# Side-chain swaps in a minibinder against a KilA-N domain protein

The site on this KilA-N domain-containing protein from Megamimivirinae poses a problem of mixed chemistry. Its helices present methionine, leucine, isoleucine and tyrosine side chains among charged and polar groups, so a binder must cover greasy surface without depriving those groups of water or a partner.

Target sequence: MTRIKITKYDIRKTCFEEINNSYSWGIYYDKNVIIMKKNGYINATKFIASIGRDEDVEQWLRDEYGLELLDALSNEVGICKNKLTVHIKSKSNPDINGIYVHQDILPIMTMMIDPVFCYRASKIVNKKLY

Starting binder, 72 residues: SRERQRQEGRALALQFARQHIERMRASKRAEQYDIEEYEKKLKSLIENDGSFAEAAMFYNHIVNQILEVLHQ

Predicted starting complex, target first:
């Protein structure tokens, strides 16, 4: 398996508003996302809904392509596959509920689910390089 | 279908990676990126028919390097 250099970029640098002790609002391109403060995991369920896609995130992660991604990423970052995602089901704070994923999972999922968003995101990156 | 989505996603990842690498080379921060390494990996992915996961992870690495450099 070919190793890919582990990046230092941390999505938590985008956090701009605390929700509570465990969660904050951050930014993923032009969308606000809920970020788990302790590990930087992003609420993929809420994000996918926010871009207007009706995708079952849990089923996507269990499908052949999701399992392939989880295997590859687990080997890259040294985190067990079953710890790359976490399903939060709070009764007292349902506004933060959903499947949270390692920050490197979300871009890869989105490339399959919403290529239109990915085109817009790519333009944002190109502008930053100007 | 899932297979069609995967094929389209792979193509986008490679296309976007190429475009970002070209922009890196033209940028004022060009020296802060390992552009030759990125070009080698892109060529290898294309020539060896790399998987969607490999292409997408490479593209994500490119983006993360840009963001890391720009936050300095």
């Amino acid at each position: 398996m070919t190793r890919i250099k582990i990046t230092k970029y941390d999505i938590r640098k985008t956090c701009f508003e605390e929700i509570n002790n465990s969660y904050s609002w951050g930014i993923y391109y032009d969308k606000n996302v809920i970020i788990m403060k302790k590990n930087g995991y992003i609420n993929a369920t809420k994000f996918i809904a926010s871009i207007g896609r009706d995708e079952d995130v849990e089923q996507w992660l269990r499908d052949e392509y999701g399992l392939e991604l989880l295997d590859a990423l687990s080997n890259e970052v040294g985190i067990c596959k079953n710890k790359l995602t976490v399903h939060i089901k709070s009764k007292s704070n349902p506004d933060i509920n959903g499947i949270y994923v390692h920050q490197d999972i979300l871009p890869i999922m989105t490339m399959m689910i919403d290529p239109v968003f990915c085109y817009r995101a790519s333009k944002i990156v190109n502008k930053k390089l100007y | 279908s899932r297979e069609r989505q995967r094929q389209e996603g792979r193509a986008l990842a490679l296309q976007f990676a190429r475009q970002h690498i070209e922009r890196m080379r033209a940028s004022k921060r060009a020296e802060q990126y390992d552009i030759e390494e990125y070009e080698k990996k892109l060529k290898s992915l294309i020539e060896n028919d790399g998987s969607f996961a490999e292409a997408a992870m490479f593209y994500n690495h490119i983006v993360n390097q840009i963001l890391e450099v720009l936050h300095q």

None of these binders has been made or assayed, and all structures and outcomes are computed. Each step alters the parent sequence, meaning the best design so far, and is compared with it. Swapped residues always belong to the binder.

## Step 1. Positions 5 and 12

Helix 1 receives asparagine in place of Gln5, which touches target Met112, and alanine in place of Leu12, which lies against target Pro115 and Tyr119. Predicted binding is reduced. The binder shifts, with Asn5 making a backbone hydrogen bond to target Tyr65 and Ala12 meeting target Met111. Losing the leucine's hydrophobic cover may be the cost, although the swaps cannot be separated.

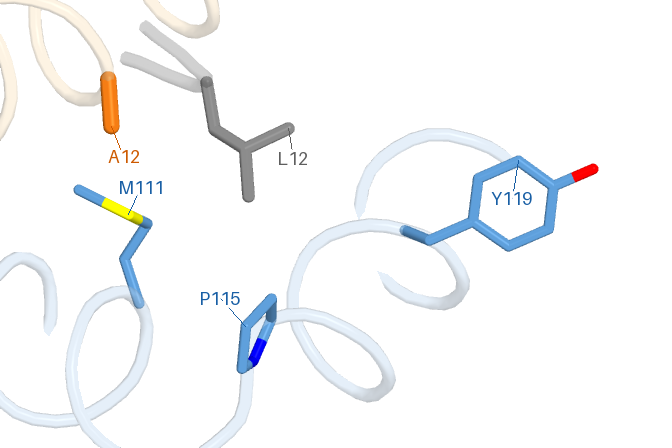
Alanine (orange) in place of Leu12 (gray), with target Met111, Pro115 and Tyr119 (blue). These views use one predicted model apiece and draw its polar contacts as dashes; the text counts only contacts that most of the models share.

## Step 2. Positions 59 and 70

Helix 3 takes phenylalanine in place of Tyr59 and methionine in place of Leu70. The old residues contact target Met111 and Lys128, respectively. The modelled interaction gets weaker. In an altered pose, Phe59 reaches target Pro107, Ile108 and Met111, and Met70 meets target Val125 and Leu129. Polar contacts from binder Arg2 and Glu3 disappear, perhaps outweighing these local gains.

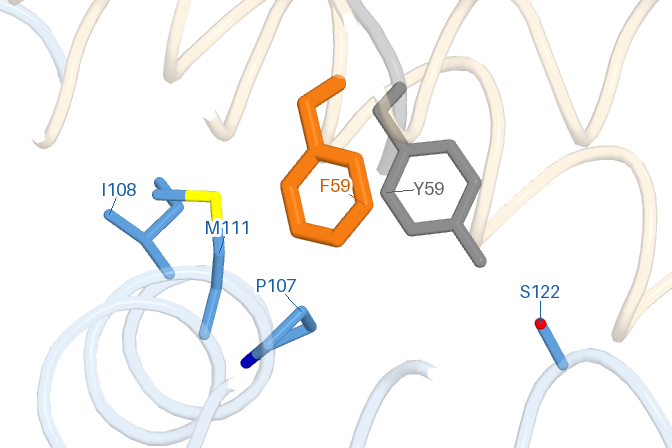
Phenylalanine in place of Tyr59, with target Pro107, Ile108, Met111 and Ser122.

## Step 3. Positions 15 and 56

This step puts alanine in place of Gln15, which grazes target Tyr119, and leucine in place of Ala56, which faces target Ile108 from helix 3. The pair is predicted to destabilize the complex greatly. Ala15 has no lasting contact, while Leu56 touches target Ile108, Met111 and Met112. The binder moves and its Arg2 loses both salt bridges, suggesting that leucine is too bulky for the original fit.

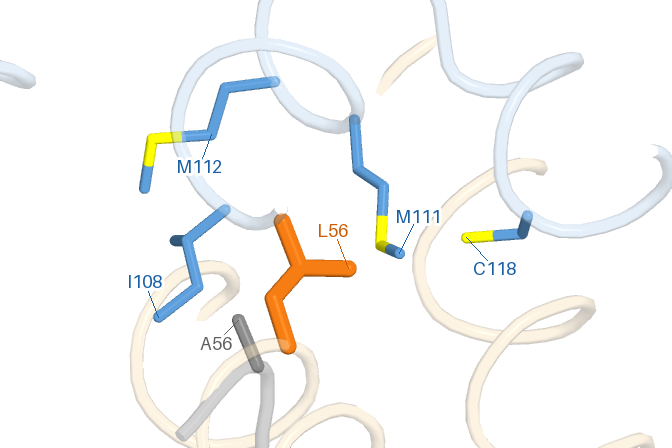
Leucine in place of Ala56, with target Ile108, Met111, Met112 and Cys118.

## Step 4. Positions 13 and 16

Helix 1 carries asparagine in place of Ala13 and methionine in place of Phe16. The alanine touches target Met111, and the ring spans target Met111, Cys118, Tyr119 and Ser122. Predicted binding is sharply reduced. Met16 keeps only target Cys118, and Asn13 makes only glancing contact. Both the missing ring and a polar amide beside nonpolar surface could contribute.

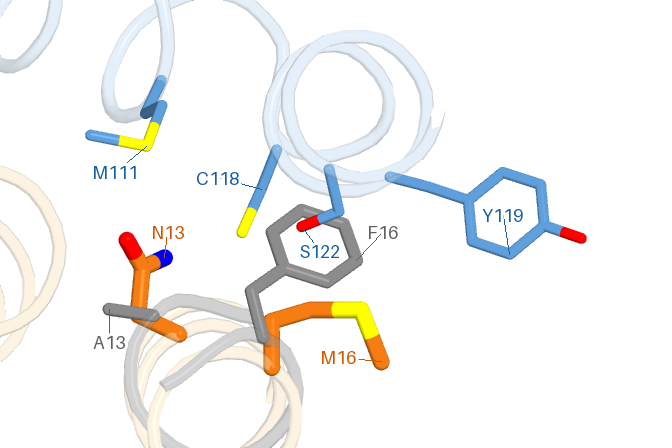
Methionine in place of Phe16 and asparagine in place of Ala13, with target Met111, Cys118, Tyr119 and Ser122.

## Step 5. Positions 5 and 16

The swaps are arginine in place of Gln5, a neighbor of target Met112, and leucine in place of Phe16, on the patch around target Cys118. The result is a weaker modelled interaction. Arg5 forms a salt bridge with target Glu55, but binder Arg2 loses its own, so there may be little net gain. Leu16 retains target Tyr119 and Ser122 only. Neither swap can be singled out.

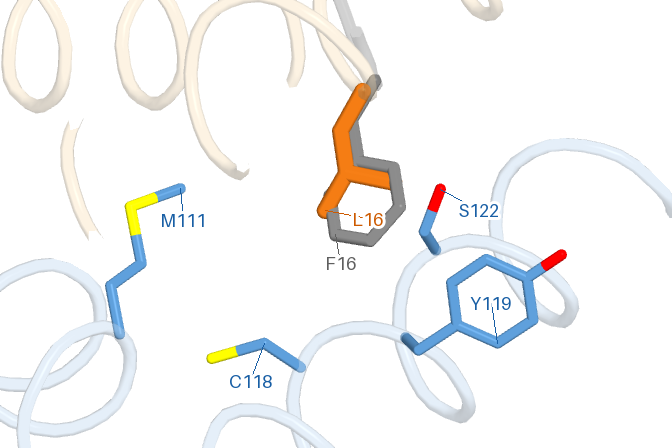
Leucine in place of Phe16, with target Met111, Cys118, Tyr119 and Ser122.

## Step 6. Positions 23 and 52

Threonine goes in place of Arg23, which contacts target Leu129 and the Asn126 backbone, and alanine in place of Phe52, which covers target Ile108, Met111 and Met112 from helix 3. Predicted binding is reduced. Thr23 still hydrogen bonds to target Asn126 and touches Leu129 and Tyr130, whereas Ala52 trades the hydrophobic cluster for target Tyr65. Leaving that cluster seems the likelier cause.

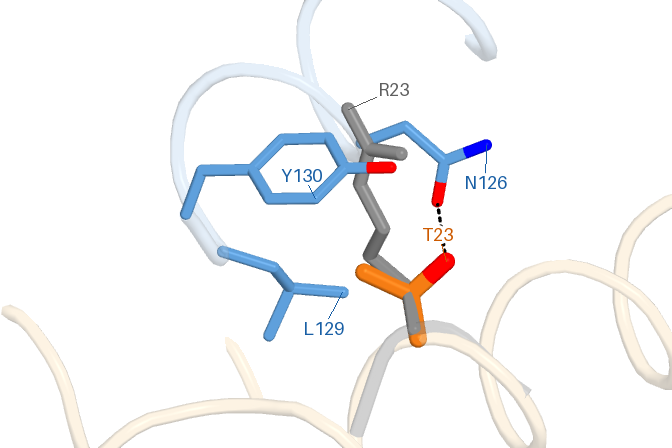
Threonine in place of Arg23, with target Asn126, Leu129 and Tyr130.

## Step 7. Positions 16 and 64

Valine in place of Phe16, the ring beside target Cys118, accompanies leucine in place of Asn64, which touches target Tyr9 and hydrogen bonds to Asp104. The modelled interaction gets much weaker. Val16 reaches only target Ser122. Leu64 rests against target Thr7 and Tyr9, but its side chain cannot donate a hydrogen bond. Nonpolar and polar losses probably add up.

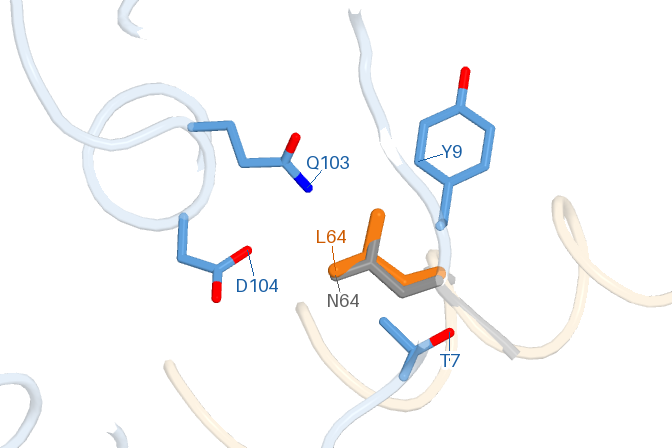
Leucine in place of Asn64, with target Thr7, Tyr9, Gln103 and Asp104.

## Step 8. Positions 67 and 68

Late in helix 3, phenylalanine goes in place of Leu67, which touches target Tyr9, and aspartate in place of Glu68, which contacts target Lys8 and forms a salt bridge with Lys13. Predicted binding is improved, and both swaps enter the parent sequence. Phe67 sits among target Tyr9, Tyr29, Val125 and Lys128, while Asp68 only brushes the target. The ring's wider reach plausibly outweighs the lost salt bridge.

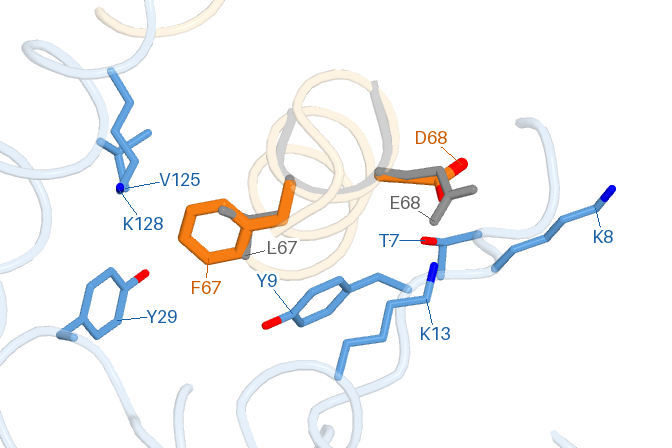
Phenylalanine in place of Leu67 and aspartate in place of Glu68, with target Thr7, Lys8, Tyr9, Lys13, Tyr29, Val125 and Lys128.

## Step 9. Positions 5 and 40

The binder takes valine in place of Gln5, next to target Met112, and serine in place of Lys40, a helix 2 residue that skims target Thr2. A large drop in predicted binding follows. Val5 meets target Tyr65 in a displaced pose, Ser40 has no consistent partner, and binder Arg2 loses both salt bridges. Since Lys40 makes so little contact, position 5 is the stronger suspect.

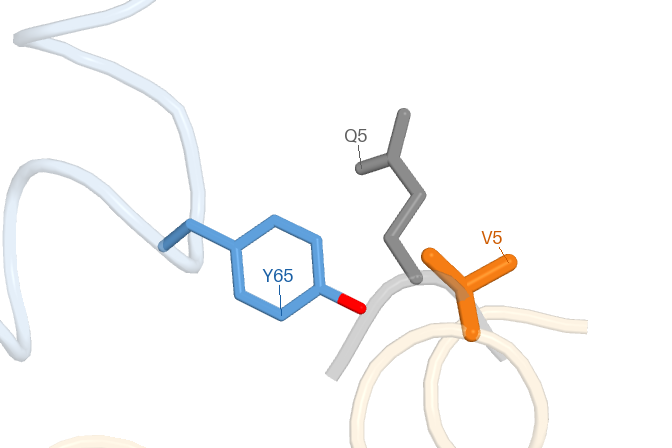
Valine in place of Gln5, with target Tyr65 and the old binder overlaid on the new pose.

## Step 10. Positions 41 and 52

Glutamate in place of Lys41, which lies against target Thr2 and Ile4, is paired with valine in place of Phe52, which covers target Ile108, Met111 and Met112. This is predicted to destabilize the complex severely. Glu41 keeps only target Thr2, and Val52 contacts target Tyr65 and Met112. Like alanine, valine appears too small to span the cluster, though the charge reversal may also matter.

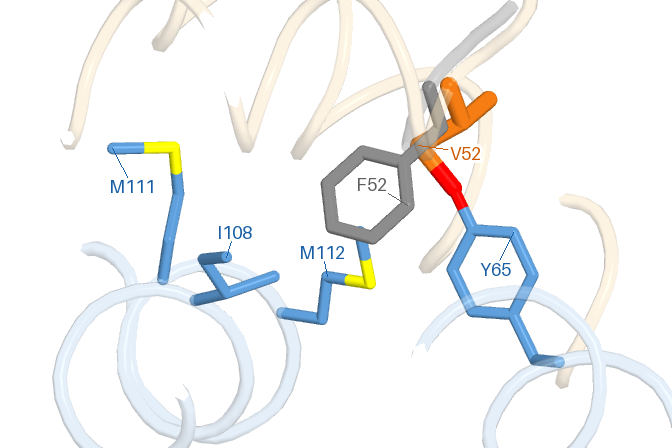
Valine in place of Phe52, with target Tyr65, Ile108, Met111 and Met112.

## Step 11. Positions 23 and 60

Here asparagine stands in place of Arg23, which lies along target Asn126 and Leu129, and tyrosine in place of Asn60, which hydrogen bonds to target Asp104 and touches Pro107. The modelled interaction weakens. Asn23 keeps both neighbors. Tyr60 contacts target Pro107 and Ile108 without the hydrogen bond, and binder Met57 loses target Leu69 and Ile108. The ring may crowd a spot better suited to a small amide.

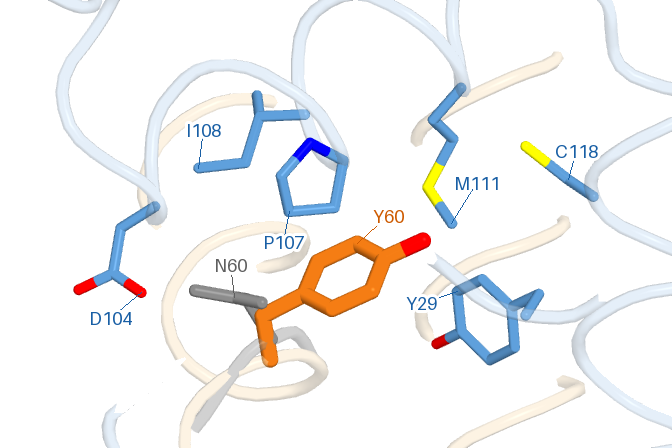
Tyrosine in place of Asn60, with target Tyr29, Asp104, Pro107, Ile108, Met111 and Cys118.

## Step 12. Positions 67 and 70

Leucine returns in place of Phe67, which contacts target Tyr9, Tyr29, Val125 and Lys128, with phenylalanine in place of Leu70, also beside that lysine. Predicted binding is reduced. Leu67 gives up target Tyr29 and Val125, and Phe70 finds no new partner. This suggests that a ring is useful specifically at position 67.

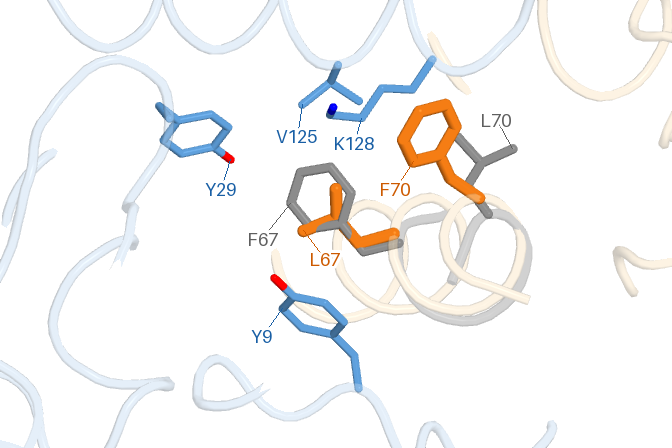
Leucine in place of Phe67 and phenylalanine in place of Leu70, with target Tyr9, Tyr29, Val125 and Lys128.

## Step 13. Positions 23 and 57

Leucine in place of Arg23, beside target Asn126 and Leu129, comes with tryptophan in place of Met57, which touches target Leu69, Ala72, Leu73, Glu76 and Ile108. Predicted binding is essentially unchanged, and the parent sequence stays. Leu23 keeps the arginine's partners, and Trp57 keeps the nonpolar ones while exchanging target Glu76 for Asp104. Similar coverage probably explains the similar result.

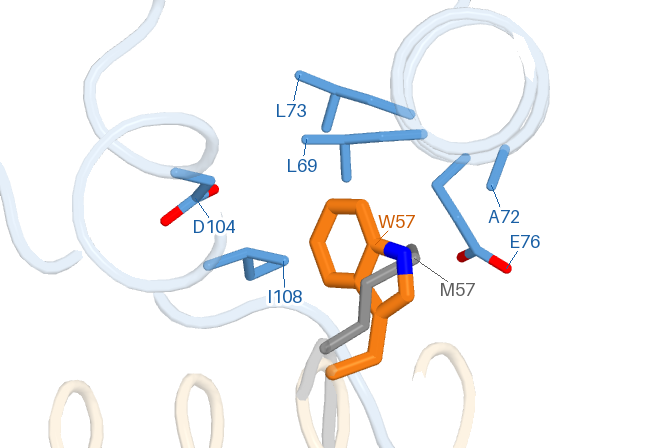
Tryptophan in place of Met57, with target Leu69, Ala72, Leu73, Glu76, Asp104 and Ile108.

## Step 14. Positions 16 and 70

Tryptophan is introduced in place of both Phe16, on the patch around target Cys118, and Leu70, beside target Lys128. The modelled interaction gets far weaker. Trp16 holds target Met111 and Tyr119 but loses Cys118 and Ser122, while Trp70 adds target Leu129. The binder is repositioned, as might happen if one or both indole rings were too large.

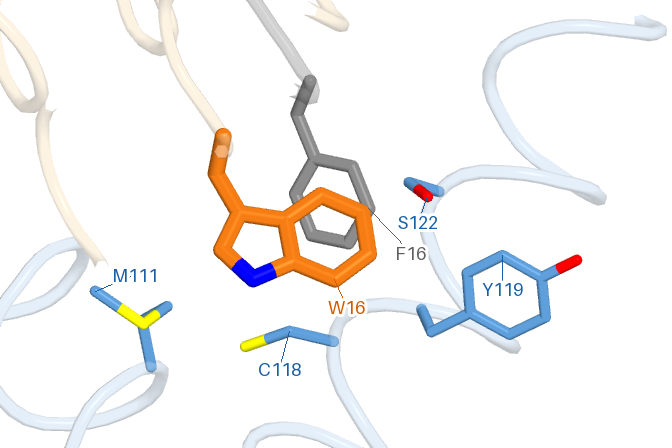
Tryptophan in place of Phe16, with target Met111, Cys118, Tyr119 and Ser122.

## Step 15. Positions 16 and 68

Methionine in place of Phe16, which spans target Met111, Cys118, Tyr119 and Ser122, now accompanies serine in place of Asp68, which only skirts target Thr7, Lys8 and Tyr9. Predicted binding is greatly reduced. Met16 touches just target Cys118 and Ser122, and Ser68 remains peripheral. Together with step 4, this suggests that flexible methionine substitutes poorly for the ring, although the lost charge could contribute.

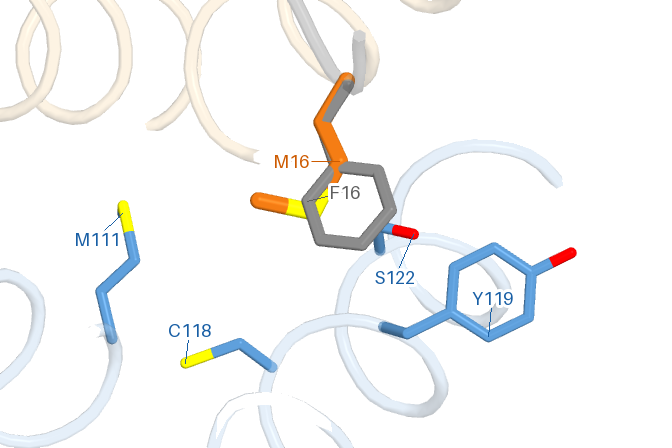
Methionine in place of Phe16, with target Met111, Cys118, Tyr119 and Ser122.

## Step 16. Positions 2 and 6

Early in helix 1, isoleucine goes in place of Arg2 and leucine in place of Arg6. Both arginines contact target Tyr65, and Arg2 forms salt bridges with target Glu55 and Asp63. The swaps are predicted to destabilize the complex. After a change of pose, both new residues touch target Glu64, and Leu6 also meets target Tyr65 and Glu68. Hydrocarbon side chains presumably suit this acidic edge less well than cations.

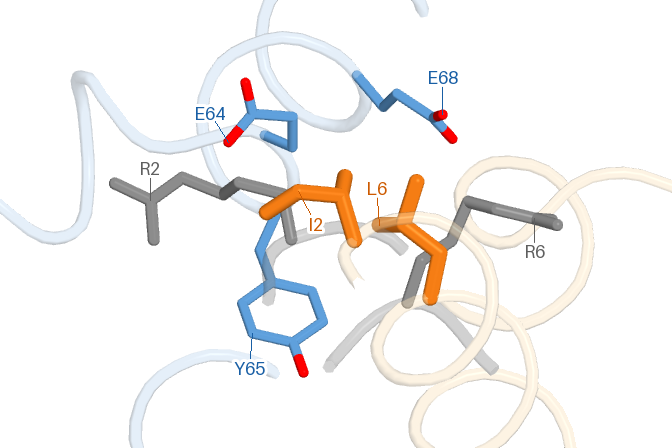
Isoleucine in place of Arg2 and leucine in place of Arg6, with target Glu64, Tyr65 and Glu68 and the old binder overlaid on the new pose.

## Step 17. Positions 3 and 52

This step uses arginine in place of Glu3, which hydrogen bonds to target Tyr65, and asparagine in place of Phe52, which covers target Ile108, Met111 and Met112. Predicted binding falls steeply. The binder resettles, Arg3 finds no stable partner, and Asn52 merely grazes target Tyr65 and Glu68. As with alanine and valine, withdrawal from the hydrophobic cluster is a likely cause.

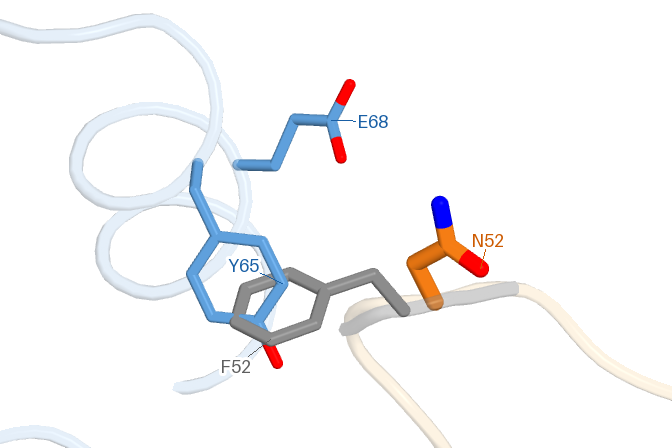
Asparagine in place of Phe52, with target Tyr65 and Glu68 and the old binder overlaid on the new pose.

## Step 18. Positions 23 and 53

Leucine in place of Arg23, alongside target Asn126 and Leu129, is combined with valine in place of Ala53, which touches target Glu68 from helix 3. The modelled interaction gets stronger, and both swaps join the parent sequence. Leu23 adds target Tyr130, while Val53 adds target Tyr65 and Leu69. Extra nonpolar contact is the likely benefit. Step 13, which includes Leu23 and shows no gain, points tentatively to the valine.

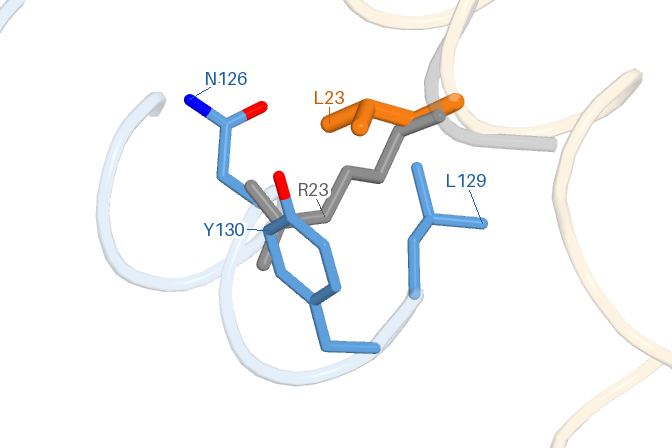
Leucine in place of Arg23, with target Asn126, Leu129 and Tyr130.

## Step 19. Positions 16 and 23

Helix 1 takes leucine in place of Phe16, which contacts target Met111, Cys118, Tyr119 and Ser122, and arginine in place of Leu23, which contacts target Asn126, Leu129 and Tyr130. Predicted binding is about the same, so the parent sequence is retained. Leu16 keeps target Tyr119 and Ser122, and Arg23 loses target Tyr130. Binder Leu12 and Ala13 now reach target Met111, a possible compensation for the missing ring that does not arise in step 5.

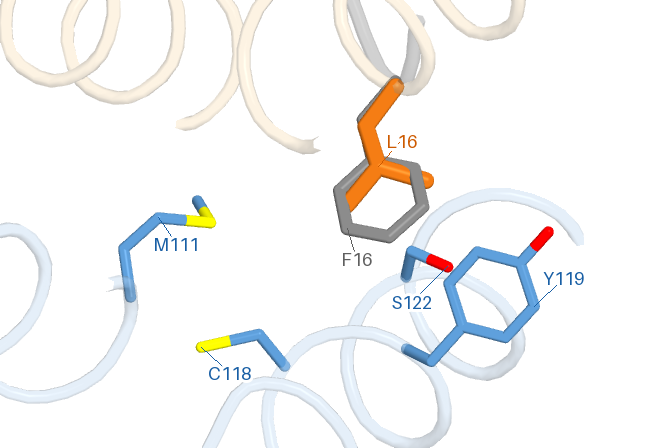
Leucine in place of Phe16, with target Met111, Cys118, Tyr119 and Ser122.

## The resulting design

The best design comes from step 18. It has leucine in place of Arg23, valine in place of Ala53, phenylalanine in place of Leu67 and aspartate in place of Glu68. Its predicted binding is improved over the start, and its interface is modelled with confidence.

Final sequence: SRERQRQEGRALALQFARQHIELMRASKRAEQYDIEEYEKKLKSLIENDGSFVEAAMFYNHIVNQIFDVLHQ

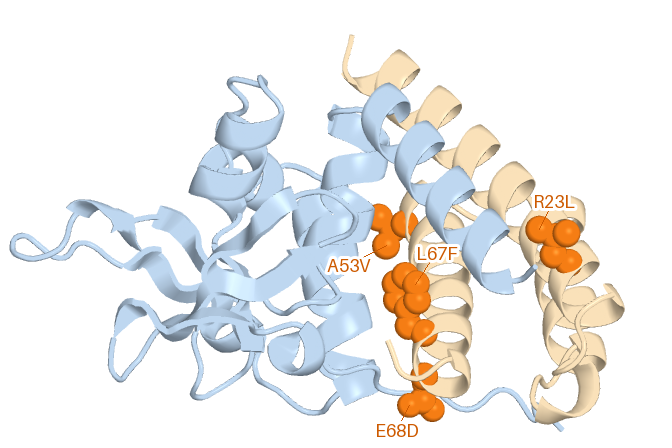
The final complex, with the target pale blue, the binder pale orange and side chains that differ from the start as orange spheres.

## What this target wants from a binder

The predictions favor a hydrophobic face on helices 1 and 3, although paired swaps make each position's role an inference. Binder Phe52 covers target Ile108, Met111 and Met112, and binder Phe67 reaches target Tyr9, Tyr29 and Val125. Phenylalanine is also the most dependable choice at position 16, with leucine tolerated in one setting. Around these rings, the models favor leucine at binder position 12, valine at 53, a small residue at 56 and a large nonpolar one at 57. Position 23 accepts leucine or arginine.

The favored polar residues are binder Arg2 and Arg6 along the acidic edge, Gln5 beside target Met112, and binder Asn60 and Asn64 as hydrogen-bond donors to target Asp104.

The predictions argue against small or polar residues at binder position 52, against methionine, valine or tryptophan at 16, against added bulk at 56 or 60, and against exchanging the polar partners for hydrocarbon. Added contacts appear most useful when they preserve the pose, since every variant that moves the binder has weaker predicted binding.